Target, the DGC domain protein from Syntrophoarchaeum: MRALSETVIRYRVADIPMTTDKLVIEGVRGGRRKPICLFPCSGFNIPGEAARRASAIISEEIFPDISETLGIVELTRAFIDGNTPSFRKKLGKQKVITVDGCSYQCAREFITRFLRIEPEREIVIGLGGNREEEASKLTRTRKEDIDRAVLLIKECIEEIYPKSG

Starting nanobody, numbered sequentially along its chain: EVQLQASGGGLVQAGGSLRLSCAASRSISSILRMGWYRQAPGKQRELVASIYSDGTTRYPDSVKGRFAISRDNAENTVYLQMNSLKPEDTAVYYCNTYDNVRNEFWGQGTQVTVSS

A model of the two together, with the target as the first chain:
């Protein structure tokens, strides 16, 4: 009998340590920790999408050597696995930048109230221009919304980690 | 490609004012962000003001309330109004821009010297 190759999403919640999340939380085994952690909003709206996508662009393409992105999913897995103290310890050794979509600042509130960490910077992306009436429509996110968010984050990182020059 | 020309620097007494100008070689209405940086001898370059295409402005605490950035799309020029100048504001001031997240352009610097 020939076994079919398949993609299987397997999760044993109680048995899943943060080992894939060790790559996220503790970094690659034997690797160096990134000095900057971006912690973006998870809101389902234009500013929240811009925050998440911009954070990914920063950590994967613009400043991959000094920054990484961790979000509420990584925190939630740490909590489920009883690893919140390790997650807090990791973030306590980094310069944390919270990247919120709106003034409720949910990402900041998680970092400060739940983890008891002071962010190095807190960013509220917002929705630029006269587009407030469509802000809740995630599918209306434009490249310019994301690019604006990228530049806001990049500017903050350059304040924290300036280049001589 | 964007070419930037910074001007307006000079010598001024503490408490005085200067206005810097940054003229761009193309329309600034489509540029996402323009900013002013400064670098004193032996120090790292630091942001002093930025303005985004939607009018959002940002300032570090060291200049907030004293400096104001503005733009004139008709003249393709960004201005930095510097008030209540202090000797520690002495630096070469540079303007810069991104027309997208990866295309960064810098102007030549203009010297600002604040005497006490």
């Amino acid at each position: 009998m020939r076994a079919l190759s398949e993609t299987v999403i397997r999760y044993r919640v109680a048995d899943i340590p943060m080992t894939t999340d060790k790559l996220v939380i503790e970094g690659v085994r034997g690797g160096r920790r990134k000095p900057i952690c971006l912690f973006p909003c998870s809101g389902f709206n234009i500013p929240g999408e811009a925050a998440r996508r911009a954070s990914a662009i920063i950590s994967e393409e613009i400043f991959p050597d000094i920054s990484e992105t961790l979000g509420i999913v990584e925190l939630t897995r740490a909590f489920i696995d009883g690893n919140t103290p390790s997650f807090r310890k990791k973030l306590g050794k980094q310069k944390v930048i919270t990247v919120d979509g709106c003034s409720y600042q949910c990402a900041r509130e998680f970092i400060t109230r739940f983890l008891r960490i002071e962010p190095e910077r807190e960013i509220v992306i917002g929705l630029g221009g006269n587009r407030e009436e469509e802000a809740s429509k995630l599918t209306r996110t434009r490249k310019e919304d994301i690019d604006r968010a990228v530049l806001l984050i990049k500017e903050c990182i350059e304040e924290i980690y300036p280049k001589s020059g | 490609e964007v070419q930037l020309q910074a001007s307006g620097g000079g010598l001024v007494q503490a408490g005085g004012s200067l206005r810097l100008s940054c003229a761009a070689s193309r329309s600034i209405s489509s540029i996402l962000r323009m900013g002013w940086y400064r670098q004193a001898p032996g120090k790292q370059r630091e942001l002093v003001a930025s303005i985004y295409s939607d009018g959002t402005t940002r300032y570090p605490d060291s200049v907030k309330g004293r400096f104001a950035i503005s733009r004139d799309n008709a003249e393709n020029t960004v201005y930095l109004q510097m008030n209540s100048l202090k000797p520690e504001d002495t630096a070469v001031y540079y303007c810069n821009t991104y027309d997208n997240v990866r295309n960064e352009f810098w102007g030549q610097g203009t010297q600002v010297t604040v005497s006490s």

All structures and effects on binding below were computed, not measured, and reflect how a structure prediction model judged each interface.

## Variant 1: T56Q

The CDR2 swap T56Q was predicted to boost binding. Thr56 had hydrogen-bonded to the target's Arg148, whereas Gln56 bonded to the backbone of the target's Val124 and Ile125. The longer amide side chain probably reached groups that threonine could not. This variant became the template, the design on which further swaps were made.

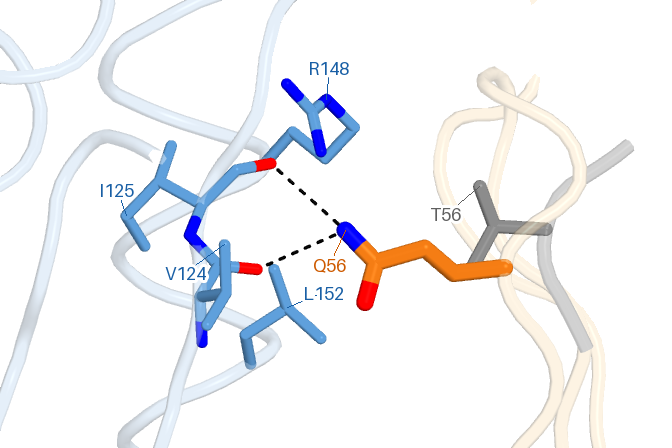
T56Q, with the old side chain in gray, the new in orange and the target's Val124, Ile125, Arg148 and Leu152 in blue. Each close-up shows one of several predicted models, with close polar atoms joined by dashes; some don't hold up in repeat predictions, and the text doesn't count them.

## Variant 2: D54E and V101H

Pairing D54E in CDR2 with V101H in CDR3 made the nanobody far less likely to bind, by the model. Asp54 had formed a salt bridge with the target's Arg148, and Val101 had rested against its Asp147, Val150 and Leu151. No reliable complex emerged, so either the longer acid or the bulkier, more polar histidine could have been responsible.

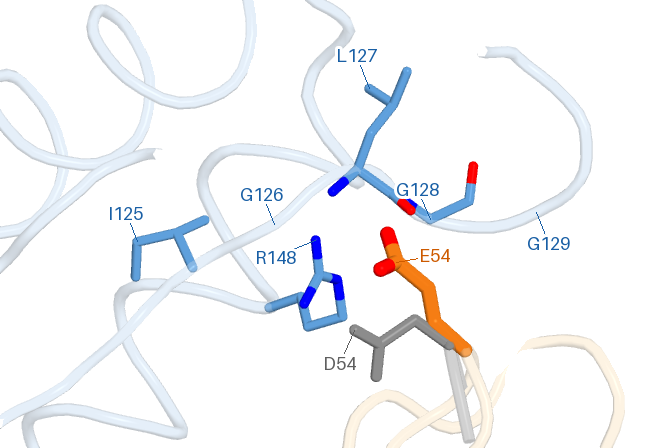
D54E, overlaid on the template's pose, near the target's Ile125, Gly128 and Arg148.

## Variant 3: L32I and R58E

With L32I in CDR1 and R58E in CDR2, the design came out far behind in the prediction. Leu32 had lain against the target's Glu144, Asp147, Arg148 and Leu151, and Arg58 had paired with its Glu155. The model could not place this variant convincingly. Charge reversal was the likelier cause, since it would set one acid against another.

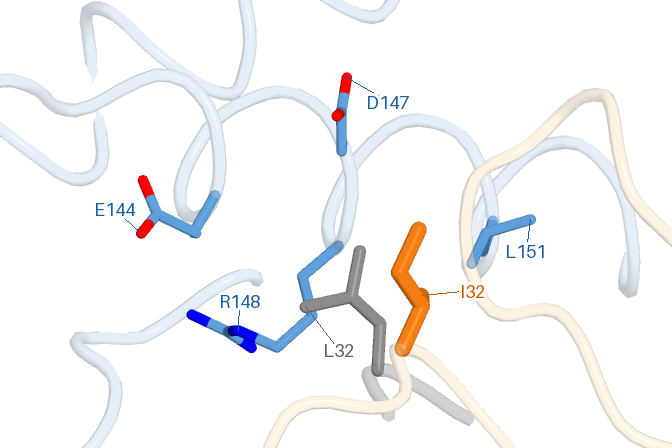
L32I, overlaid on the template's pose, beside the target's Glu144, Asp147, Arg148 and Leu151.

## Variant 4: D54N and R102T

The combination of D54N and the CDR3 swap R102T was superior by the score. Asn54 gave up the salt bridge to the target's Arg148 but still leaned against it. Arg102 had only grazed the target's Glu61, and Thr102 made no lasting contact. Both charges thus seemed dispensable, although the contacts did not explain the gain. Both swaps entered the template.

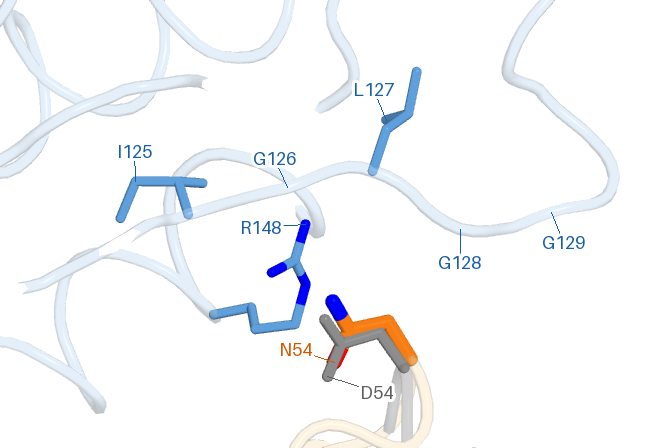
D54N near the target's Ile125, Gly128 and Arg148.

## Variant 5: L32K and Q56I

A variant carrying L32K and Q56I was expected to be a much weaker binder. Leu32 had touched the target's Asp147 and Leu151, while Gln56 had met its Leu152 and bonded to the Val124 backbone. No dependable structure resulted. Lysine would put a charge beside a hydrophobic side chain and isoleucine could not make glutamine's hydrogen bond, so either might have hurt.

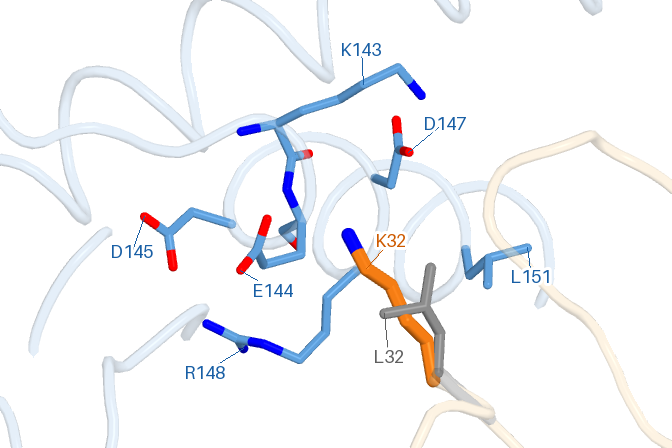
L32K, overlaid on the template's pose, near the target's Glu144, Asp147, Arg148 and Leu151.

## Variant 6: R33P and R58L

Together, R33P in CDR1 and R58L were predicted to diminish binding sharply. Both arginines had formed salt bridges with the target's Glu155, and Arg58 had also reached its Glu159. The binding mode became uncertain, plausibly because these acids lost their positive partners, though proline might also have distorted the backbone.

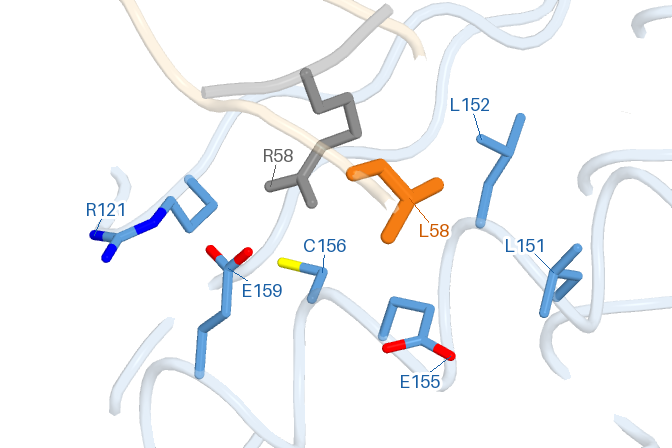
R58L near the target's Arg121, Glu155 and Glu159.

## Variant 7: L32I

On its own, L32I came out ahead in the prediction. Ile32 kept leucine's contacts with the target's Asp147 and Leu151 and added Arg148, while the binder's Arg33 gained contact with Leu151. The differently branched side chain apparently fitted this helix better, which pointed further to R58E as the problem in variant 3. Ile32 joined the template.

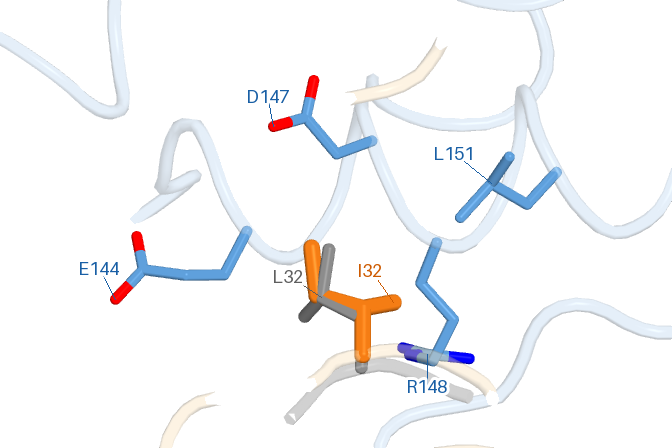
L32I against the target's Asp147, Arg148 and Leu151.

## Variant 8: Q56I and R58Y

The swaps Q56I and R58Y gave a design far inferior by the score. Neither new side chain could reproduce the old polar links, from Gln56 to the target's Val124 backbone and from Arg58 to its Glu155 and Glu159. The model found no credible arrangement, and the two effects could not be separated.

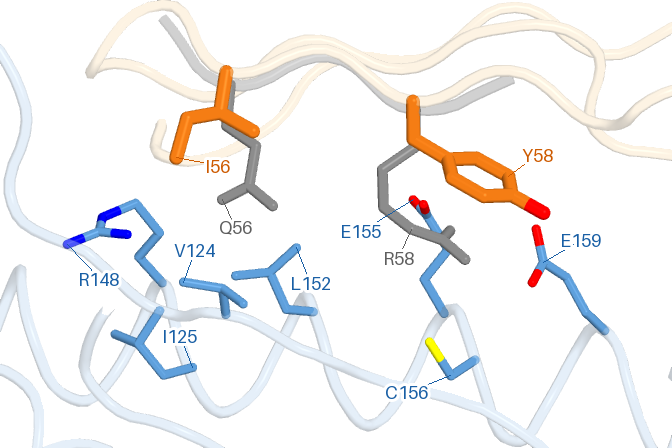
R58Y and Q56I, overlaid on the template's pose, near the target's Val124, Leu152, Glu155 and Glu159.

## Variant 9: I32P and Y98D

Combining I32P with Y98D in CDR3 left the nanobody much less likely to bind, by the model. Pro32 retained the target's Leu151 but lost Asp147 and Arg148. Asp98 touched Leu151 as tyrosine had, and the binder's Val101 traded that contact for the target's Ile62. Thinner packing and a new charge beside leucine were both plausible costs.

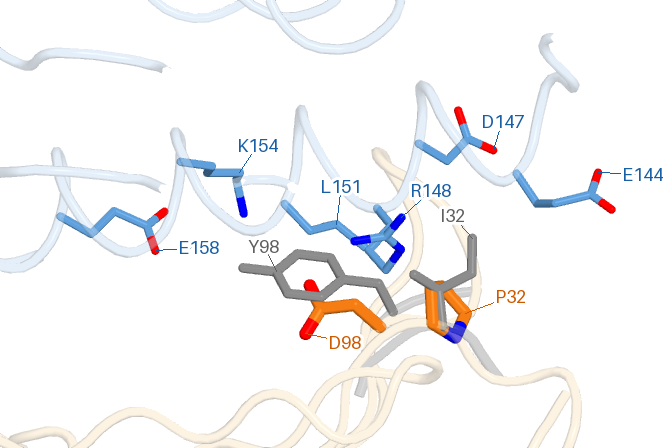
I32P and Y98D near the target's Asp147, Arg148, Leu151 and Lys154.

## Variant 10: Y98N and D99L

Two CDR3 swaps, Y98N and D99L, yielded what was expected to be a stronger binder. Asn98 still touched the target's Leu151, and position 99 had no persistent contact before or after. Elsewhere, the binder's Gln44 gained the target's Pro162 and Lys163, and Val101 gained its Tyr11, while Arg33 and Val101 lost Leu151. The benefit may therefore have been indirect, through altered seating of the nanobody. Both swaps were carried into the template.

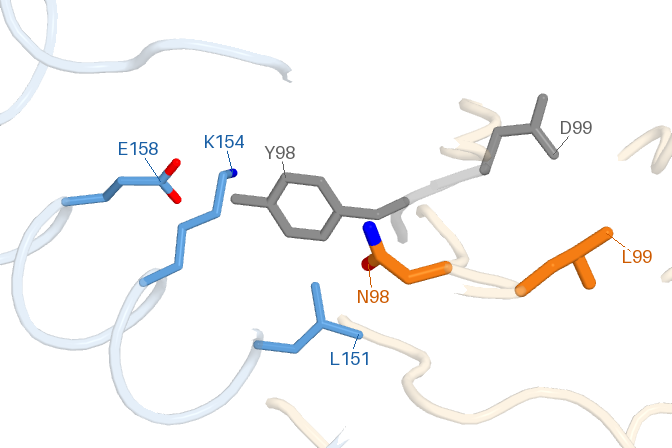
Y98N and D99L near the target's Leu151, Lys154 and Glu158.

## Variant 11: N54D and E104V

Introducing N54D with the CDR3 swap E104V was predicted to diminish binding. Asp54 restored the salt bridge to the target's Arg148 but lost the hydrogen bond Asn54 had made to its Ile125 backbone. Val104 lost glutamate's contact with the target's Pro17. As in variant 4, the design with asparagine ranked higher, perhaps because an amide can donate a hydrogen bond, but neither comparison isolated it.

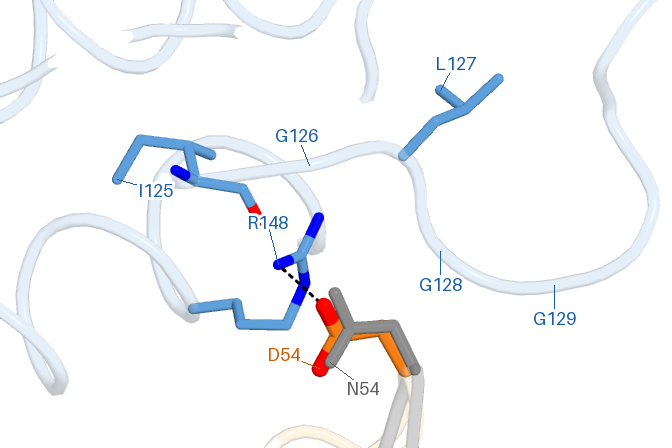
N54D near the target's Ile125, Gly128 and Arg148.

## Variant 12: Y52W and R58N

The CDR2 pair Y52W and R58N came out behind in the prediction. Trp52 covered the same target residues as tyrosine (Arg148, Leu151, Leu152 and Glu155) but lacked its hydrogen bonds to Glu155 and the Leu151 backbone. Asn58 hydrogen-bonded to Glu155 in place of arginine's salt bridges to Glu155 and Glu159, probably an inadequate exchange.

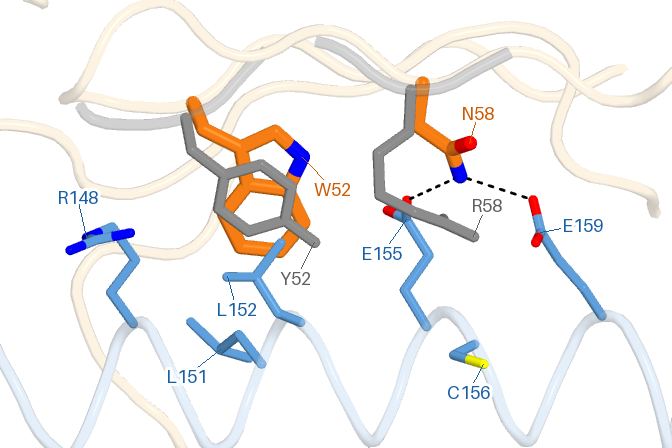
Y52W and R58N beside the target's Arg148, Leu151, Leu152, Glu155 and Glu159.

## Variant 13: R58Y and N100Y

With R58Y and the CDR3 swap N100Y, the design was expected to be a far weaker binder. Asn100 had only brushed the target's Asp147 and Leu151, and the variant had no trustworthy pose. Losing the Arg58 salt bridges was the simpler explanation, though crowding by Tyr100 remained possible.

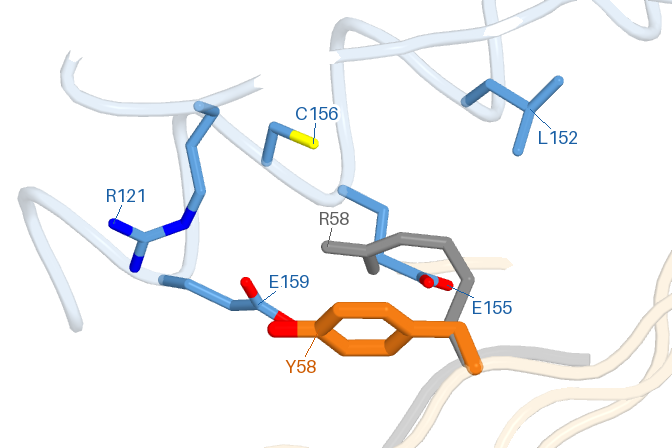
R58Y, overlaid on the template's pose, near the target's Arg121, Glu155 and Glu159.

## Variant 14: I32L and Y52W

The swaps I32L and Y52W left predicted binding about the same, and the template was retained. Leu32 touched the target's Asp147 instead of Glu144 and kept Arg148 and Leu151. Trp52 again preserved the packing without the hydrogen bonds. This suggested that the ring mattered more than tyrosine's hydroxyl, and that R58N had been the main liability in variant 12.

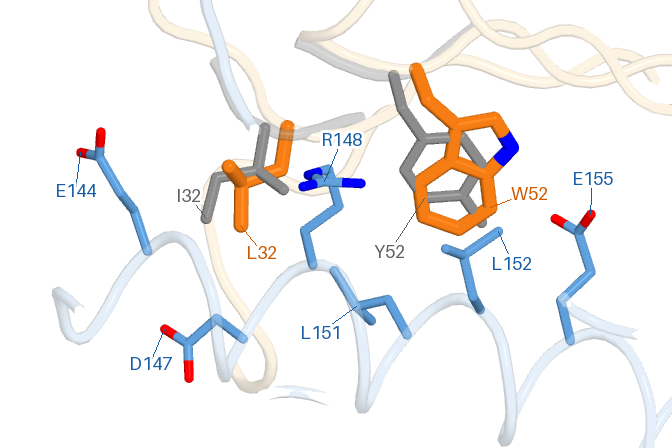
Y52W and I32L along the target's Glu144, Asp147, Arg148, Leu151, Leu152 and Glu155.

## Variant 15: N54Y and R58N

The variant with N54Y and R58N was inferior by the score. Tyr54 lay against the target's Gly128 and Gly129, abandoning Arg148 and the Ile125 backbone, and Asn58 again offered only a hydrogen bond to its Glu155. The binder's Ser53 and Gln56 gained bonds to Arg148, but these apparently did not compensate.

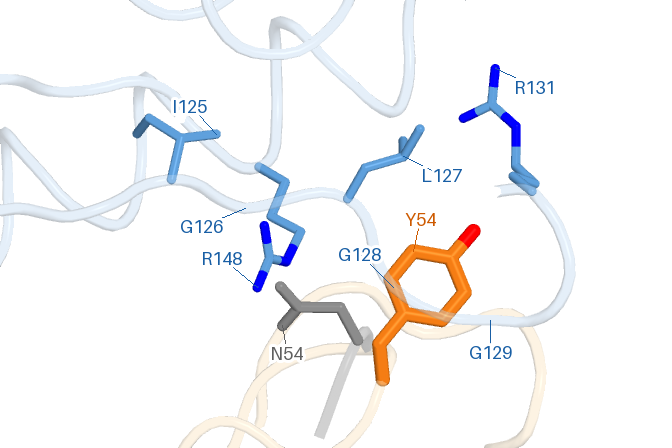
N54Y near the target's Ile125, Gly128, Gly129 and Arg148.

## Variant 16: S50W and R58F

Two CDR2 swaps, S50W and R58F, were predicted to diminish binding greatly. Ser50 had hydrogen-bonded to the target's Glu155, which Arg58 also held. The model settled on no clear complex, perhaps because large rings would crowd that acid while removing its polar partners.

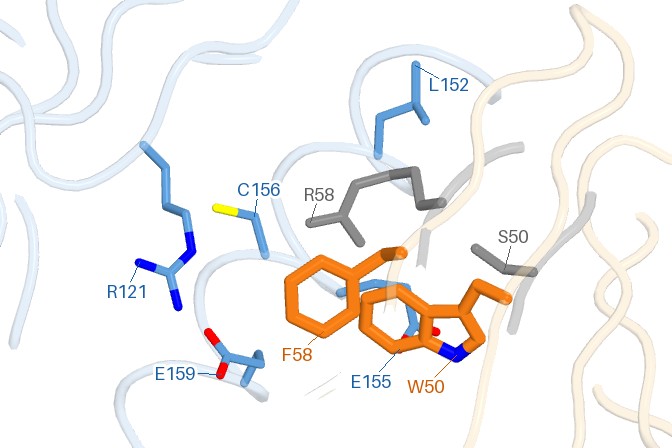
R58F and S50W near the target's Leu152, Glu155 and Glu159.

## Variant 17: I32N and R58L

Swapping in I32N and R58L made binding far less likely, by the model. Asn32 kept the target's Arg148 and Leu151 but lost Glu144, and Leu58 touched its Glu155 without any salt bridge. The nanobody shifted, and its framework residues Gln44 and Leu47 lost contacts, consistent with Arg58 having served as an anchor.

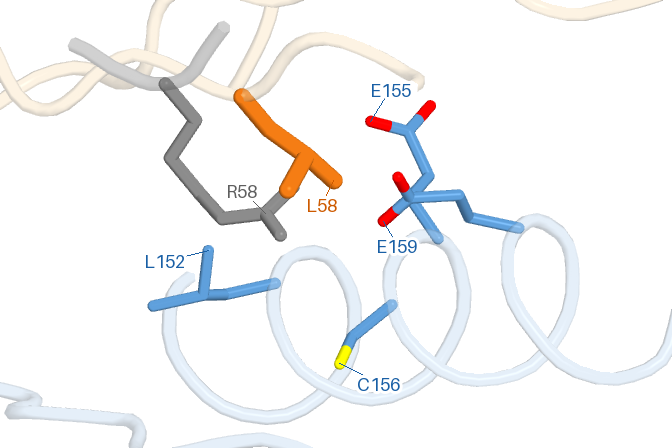
R58L beside the target's Leu152, Glu155 and Glu159.

## What the target wants from a binder

The best design was variant 10, carrying L32I, D54N, T56Q, Y98N, D99L and R102T. It came out far ahead of the starting nanobody in the prediction, with a confidently modelled interface.

Final sequence: EVQLQASGGGLVQAGGSLRLSCAASRSISSIIRMGWYRQAPGKQRELVASIYSNGQTRYPDSVKGRFAISRDNAENTVYLQMNSLKPEDTAVYYCNTNLNVTNEFWGQGTQVTVSS

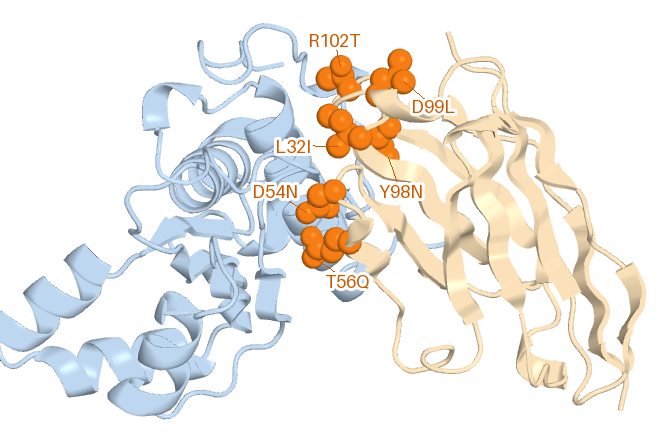
The final complex, with the target in pale blue, the binder in pale orange and side chains that differ from the start as orange spheres.

The predictions favored positive and polar partners for the target's Glu155. The binder's Arg33, Ser50, Tyr52 and Arg58 surrounded it, and Arg58 also paired with the target's Glu159. Every variant lacking Arg58 fell behind, although each carried a second swap. Those with asparagine, which still bonded to Glu155, fell less than those with acidic, aliphatic or aromatic replacements.

Around the target's Arg148, Leu151 and Leu152, the model preferred an aliphatic residue at binder position 32, especially isoleucine, and accepted either tyrosine or tryptophan at 52. At 54 and 56 it favored neutral amides that reached the backbone of the target's Val124 and Ile125. In CDR3, Val101 supplied packing, and Asn98 with Leu99 was favored as a pair.

The changes to avoid, on these predictions, were above all replacing Arg58 and, less certainly because the swaps came in pairs, putting proline or polar residues at 32, isoleucine at 56, an acid at 54 or 98, or bulk at 50 or 101.